Interviewer: The target is an HTH arsR-type domain-containing protein from unclassified Bacillota, possibly just one domain of it.

Target sequence: MDPVLIFKALGDPIRYAIYTSLTGKECCACNLLEKFSISQPTLSHHMHKLVDSGIINVRKDGIWMRYSINPIAQDQLKELFRPLKFLTQCEL

Starting minibinder: MSLAQKIVKEVRESGDPAKVIESAAKRVKESGVSPMEFMKGIESIEDMKELARGAESAEDIMKKLAEEDEDSEVSEFYGMLLFMRHFLKENQ

Designer: All structures and binding outcomes here are computed rather than measured.

Interviewer: What does E76V/M84A do to the binder?

Designer: The calculation disfavors it. In the binder's fifth helix, E76 lies against the target's V4, F7 and K8, and the shorter valine no longer reaches V4. A84 keeps methionine's contact with target F81, while binder M39 loses target L80. Reduced coverage may be the cost, though neither swap is tested alone.

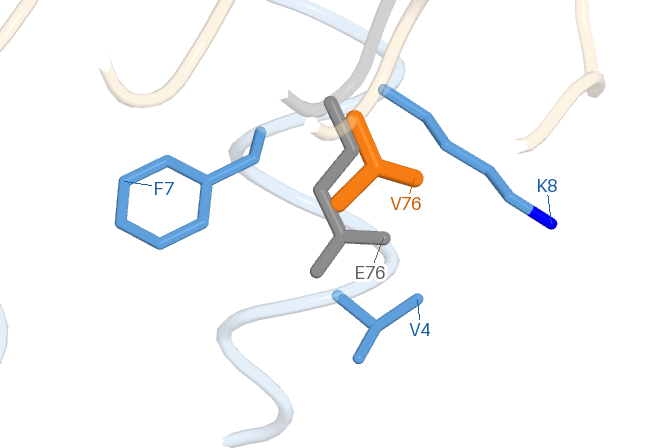
E76V beside target V4, F7 and K8, with the old side chain gray, the new one orange and target residues blue. Dashes in these pictures mark polar contacts in a single prediction; the description keeps to bonds found in a majority of the models.

Interviewer: And M36A/I45A?

Designer: It is predicted to be deleterious. M36, in the binder's third helix, covers the target's P3, F7 and L80, whereas alanine only grazes L80. Position 45, in the fourth helix, is peripheral either way. Binder P35 picks up F7, but probably cannot replace methionine's hydrophobic reach.

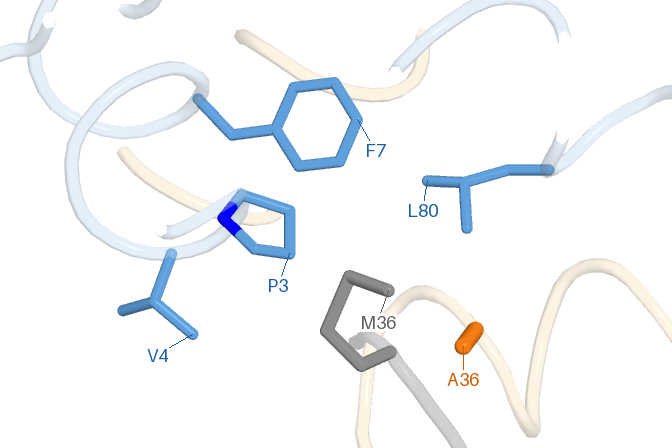
M36A with target P3, V4, F7 and L80.

Interviewer: How about G79I/N91W?

Designer: That candidate is strongly disfavored. G79, in the fifth helix, just brushes the target's F7, L10 and G11. Isoleucine presses against them, and W91 adds contact with target R82. However, the pose shifts: binder D71 loses its salt bridge to target K49, and binder E76 leaves target V4 and K8. The added bulk may push the helix out of place.

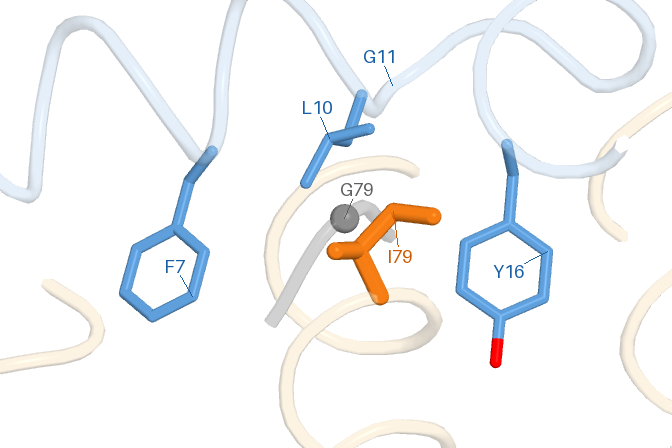
G79I with target F7, L10, G11 and Y16.

Interviewer: What happens with E67V/L82I?

Designer: The prediction is a deleterious change. V67, in the fourth helix, makes closer contact with target P13 than glutamate does. I82, in the fifth, still touches target Y16 but lacks leucine's backbone hydrogen bond to it. Binder M36, M39 and Y78 also lose contacts. Branching next to the backbone might disturb the fit at 82.

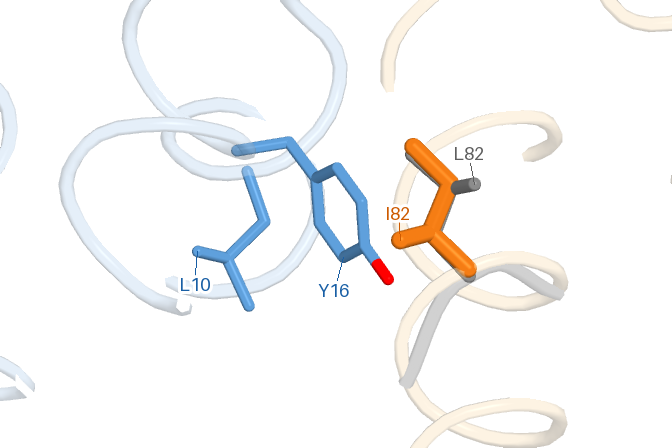
L82I with target L10 and Y16.

Interviewer: What about M36E/G79S?

Designer: The calculation disfavors it heavily, and no reliable pose emerges, so new contacts cannot be read. Judging from the reference, the best design so far, glutamate would bring charge to the target's nonpolar P3, F7 and L80, while serine might crowd the space beside its G11. Either could be responsible.

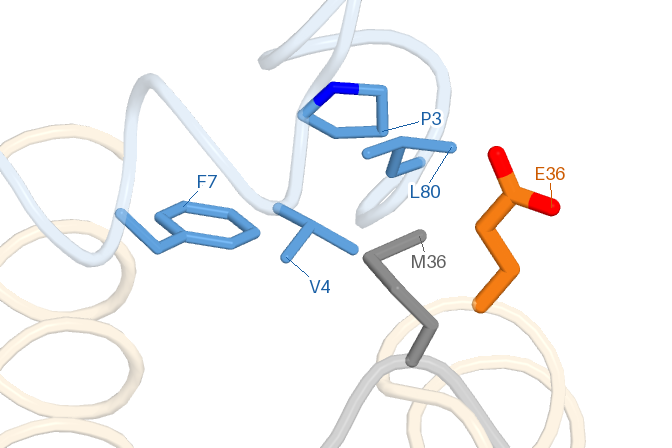
M36E, laid onto the reference pose, with target P3, V4, F7 and L80.

Interviewer: And I45M/E76H?

Designer: It is predicted to be strongly deleterious. H76 retains target K8 but gives up V4 and F7, and M45 only skims target F81. Binder M36 also loses F7, and binder Y78 loses target P13. Poorer coverage of the target's first helix is a plausible cause.

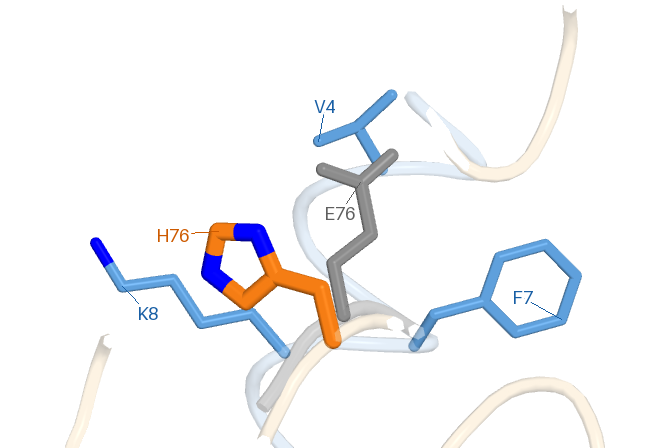
E76H with target V4, F7 and K8.

Interviewer: How does E73Q fare?

Designer: The calculation disfavors it. E73, early in the fifth helix, has a glancing contact with target K8, and glutamine has no lasting contact. Losing negative charge near lysine may matter, but binder E76 gains a salt bridge to that same K8, so the contacts give no clear explanation.

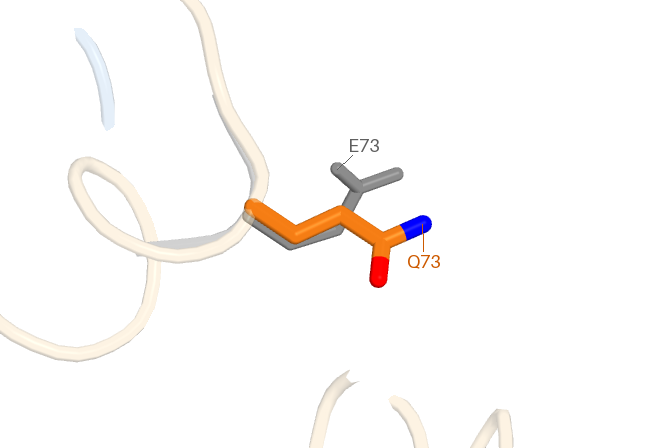
E73Q, with no target residue close enough to be drawn.

Interviewer: What about E90K?

Designer: This swap is predicted to be deleterious. Near the end of the fifth helix, E90 forms a salt bridge with target K78. Lysine puts a positive charge there instead, presumably turning attraction into repulsion.

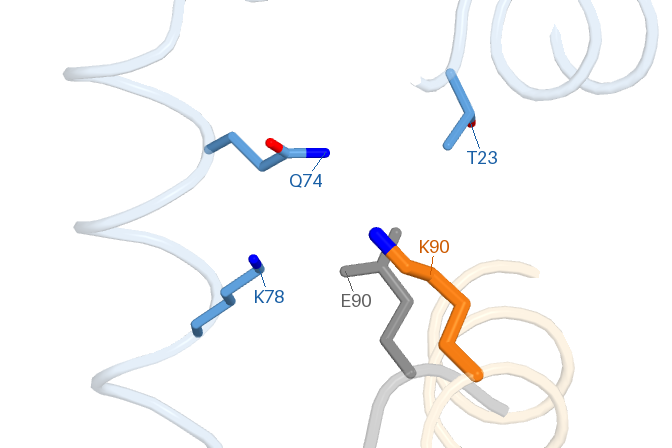
E90K with target T23, Q74 and K78.

Interviewer: And E70D/S75V?

Designer: The calculation favors it, and it becomes the reference. In the loop before the fifth helix, E70 has a salt bridge to target R15 and a hydrogen bond to target H45. The shorter aspartate keeps both and also pairs with target K49. Valine at 75 rests against the target's K8 and G11, which serine only brushes. Binder M39, E59 and A66 gain contacts, while M36 and M48 lose some. Better charge pairing and snugger packing could both contribute.

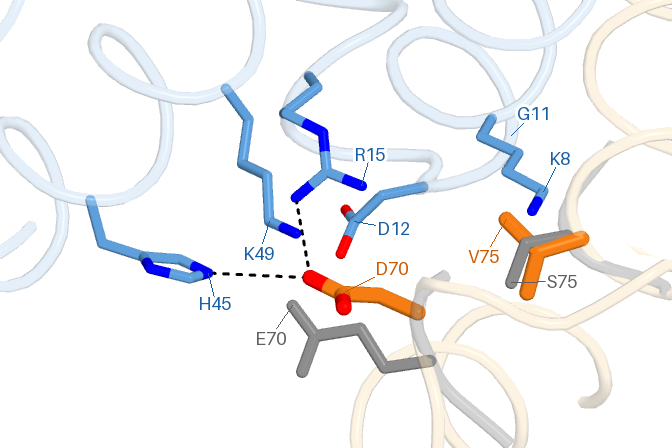
E70D/S75V with target K8, G11, D12, R15, H45 and K49.

Interviewer: What does E76K/F87L do?

Designer: It is strongly disfavored. K76 keeps target V4 but leaves K8, perhaps repelled by it. L87, in the fifth helix, keeps the target's K78 and F81 and trades K85 for L84. The pose shifts, and the binder's fourth helix loses contacts with target D12 and P13. This candidate alone cannot tell us which swap is responsible.

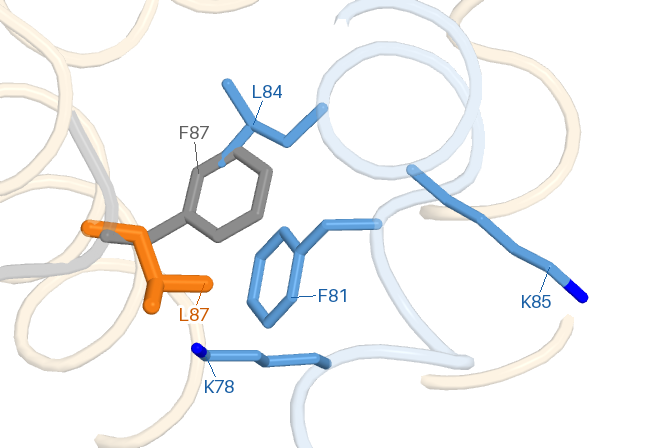
F87L with target K78, F81, L84 and K85.

Interviewer: How about I42S?

Designer: The swap is predicted to be deleterious. I42 sits in a binder loop with no persistent target contact, and serine only grazes target L84. Binder F83 loses target K78, while binder M36 regains target F7. These contacts explain little; isoleucine may support the binder's own fold.

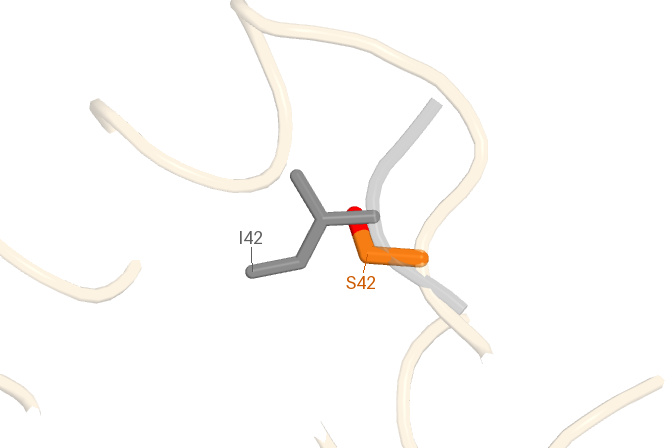
I42S, with no target residue close enough to be drawn.

Interviewer: And S44Q/M84K?

Designer: The calculation strongly disfavors the pair and yields no dependable pose. In the reference, loop residue S44 hardly meets the target, while M84 lies against target F81. A charge on that hydrophobic surface is the likelier problem, but that is an inference.

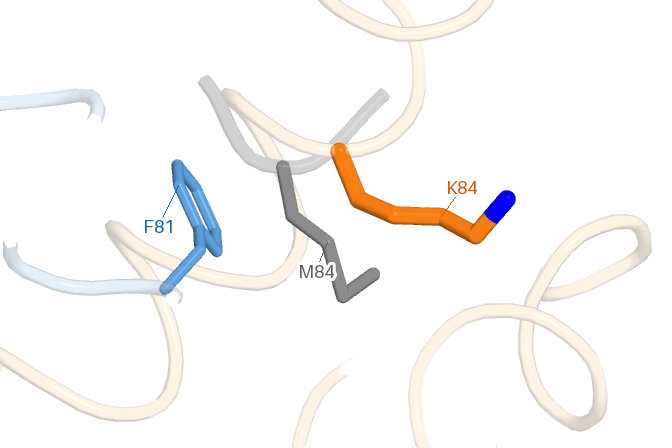
M84K with target F81.

Interviewer: What about G79T/F87D?

Designer: It is predicted to be severely deleterious, again with no trustworthy pose. Threonine adds bulk in glycine's narrow space, and aspartate replaces a ring lying against target F81 with a charge. Each candidate that enlarges G79 fares very poorly, though always with a second swap present.

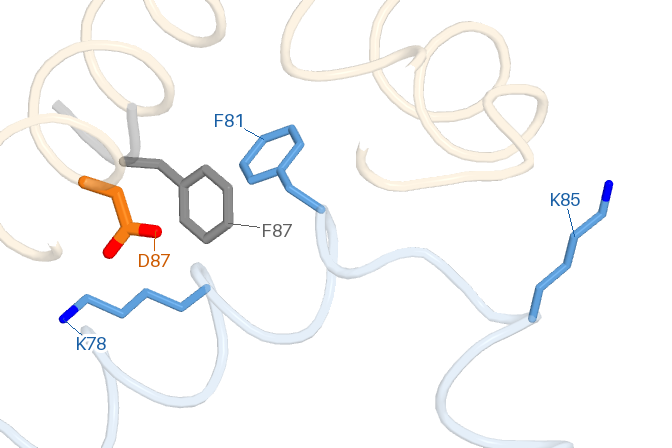
F87D with target K78, F81 and K85.

Interviewer: How does E76R/N91S fare?

Designer: The calculation disfavors it. Arginine keeps glutamate's contacts with target V4 and K8, but places a positive charge by that lysine. Position 91 stays marginal. Binder D70 loses its hydrogen bond to target H45, and binder M39 loses target L84. Glutamate may suit 76 by combining reach with a complementary charge.

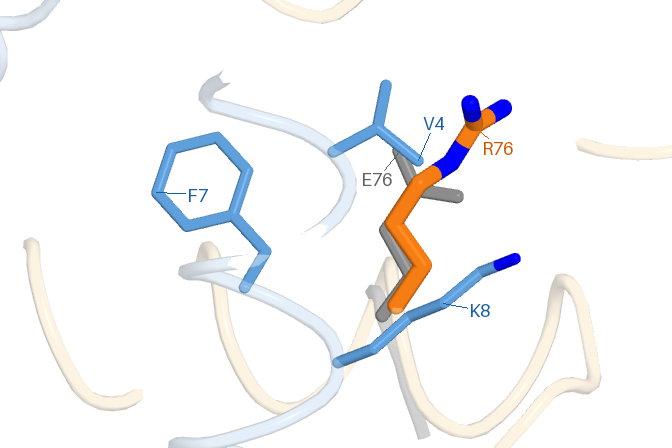
E76R with target V4, F7 and K8.

Interviewer: What about F87L by itself?

Designer: It is predicted to be beneficial and joins the reference. Leucine keeps the target's K78 and F81 and exchanges K85 for L92. Binder M36 regains target F7, and binder I42 and M48 reach target F86, although binder M39 and M84 lose contacts. The smaller hydrophobic side chain may let the surfaces settle together. This also points to E76K as the trouble in the earlier pairing, alone or in combination.

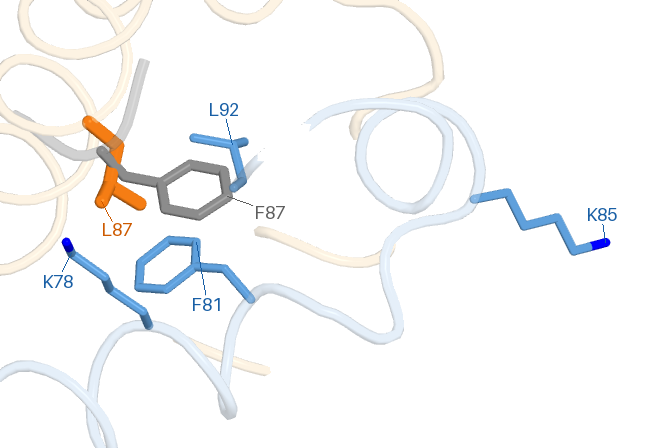
F87L with target K78, F81, K85 and L92.

Interviewer: And M39L/L82N?

Designer: The calculation favors this candidate, so both swaps carry forward. L39, in the third helix, sits against target F81, which methionine only skims. N82 preserves the packing and backbone hydrogen bond with target Y16, and its amide adds a hydrogen bond to the backbone of target L10. Binder R85 gains Y16, while binder H86 loses packing there and binder F83 loses target F7. Asparagine offers a polar contact that neither leucine nor isoleucine can, though L39 may share the credit.

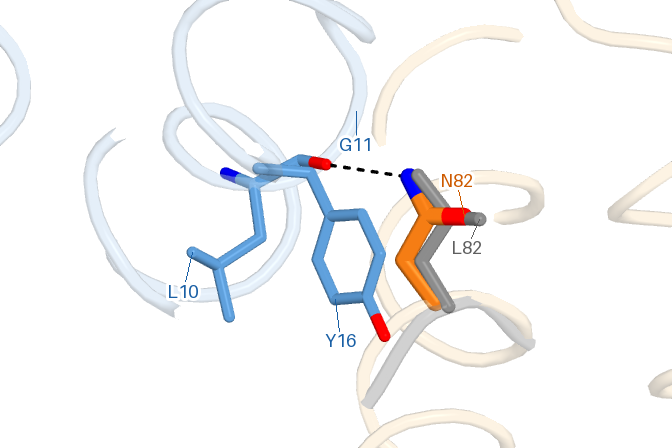
L82N with target L10, G11 and Y16.

Interviewer: What does M80W/H86W do?

Designer: It is predicted to be beneficial and becomes the reference. Both swaps lie in the fifth helix. M80 touches target F7, whereas tryptophan spans F7 and F81. H86 contacts target Y19 and hydrogen-bonds to target Q74. W86 gives up that bond but spreads over the target's Y16, Y19, Q74 and K78, keeps a backbone hydrogen bond to Y16 and adds a hydrogen bond to target T23. Binder F83 regains F7, though binder D70 loses its bond to target H45. The broad rings probably cover these aromatic patches more fully, but their contributions cannot be separated.

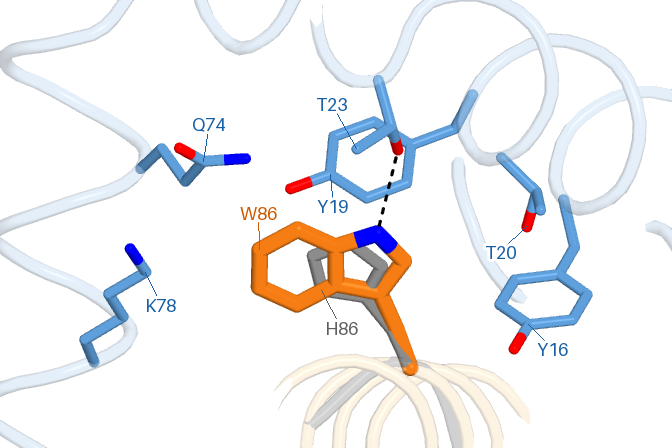
H86W with target Y16, Y19, T20, T23, Q74 and K78.

Interviewer: Which design comes out best overall?

Designer: The one combining M39L/E70D/S75V/M80W/L82N/H86W/F87L. The calculation favors it strongly over the start and models its interface with confidence.

Final sequence: MSLAQKIVKEVRESGDPAKVIESAAKRVKESGVSPMEFLKGIESIEDMKELARGAESAEDIMKKLAEEDDDSEVVEFYGWLNFMRWLLKENQ

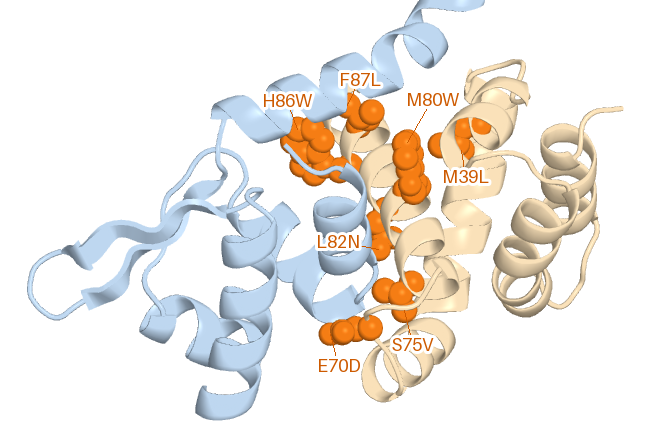
The final complex, with the target pale blue, the binder pale orange and side chains that differ from the start shown as orange spheres.

Interviewer: So what does this target want from a binder?

Designer: The predictions favor a largely hydrophobic face on the binder's fifth helix. W80, F83 and L87 gather around target F81, with W80 and F83 also covering target F7, and W86 lies across target Y16 and Y19. V75 fits against target K8 and G11, while N82 supplies a hydrogen bond to the target's backbone. The binder's M36 and L39 add nonpolar support at F81, and its fourth helix covers target P13.

At the edges, the predictions favor acidic side chains facing basic ones: binder D70 by target R15 and K49, and binder D71 and E76 by target K8. They also favor retaining the binder's E73 and I42, for less clear reasons.

They disfavor positive charge at binder 90, near target K78, and probably at 76. From paired swaps, and so less certainly, they also argue against enlarging G79, trimming M36, or putting charge at binder positions 36, 84 or 87.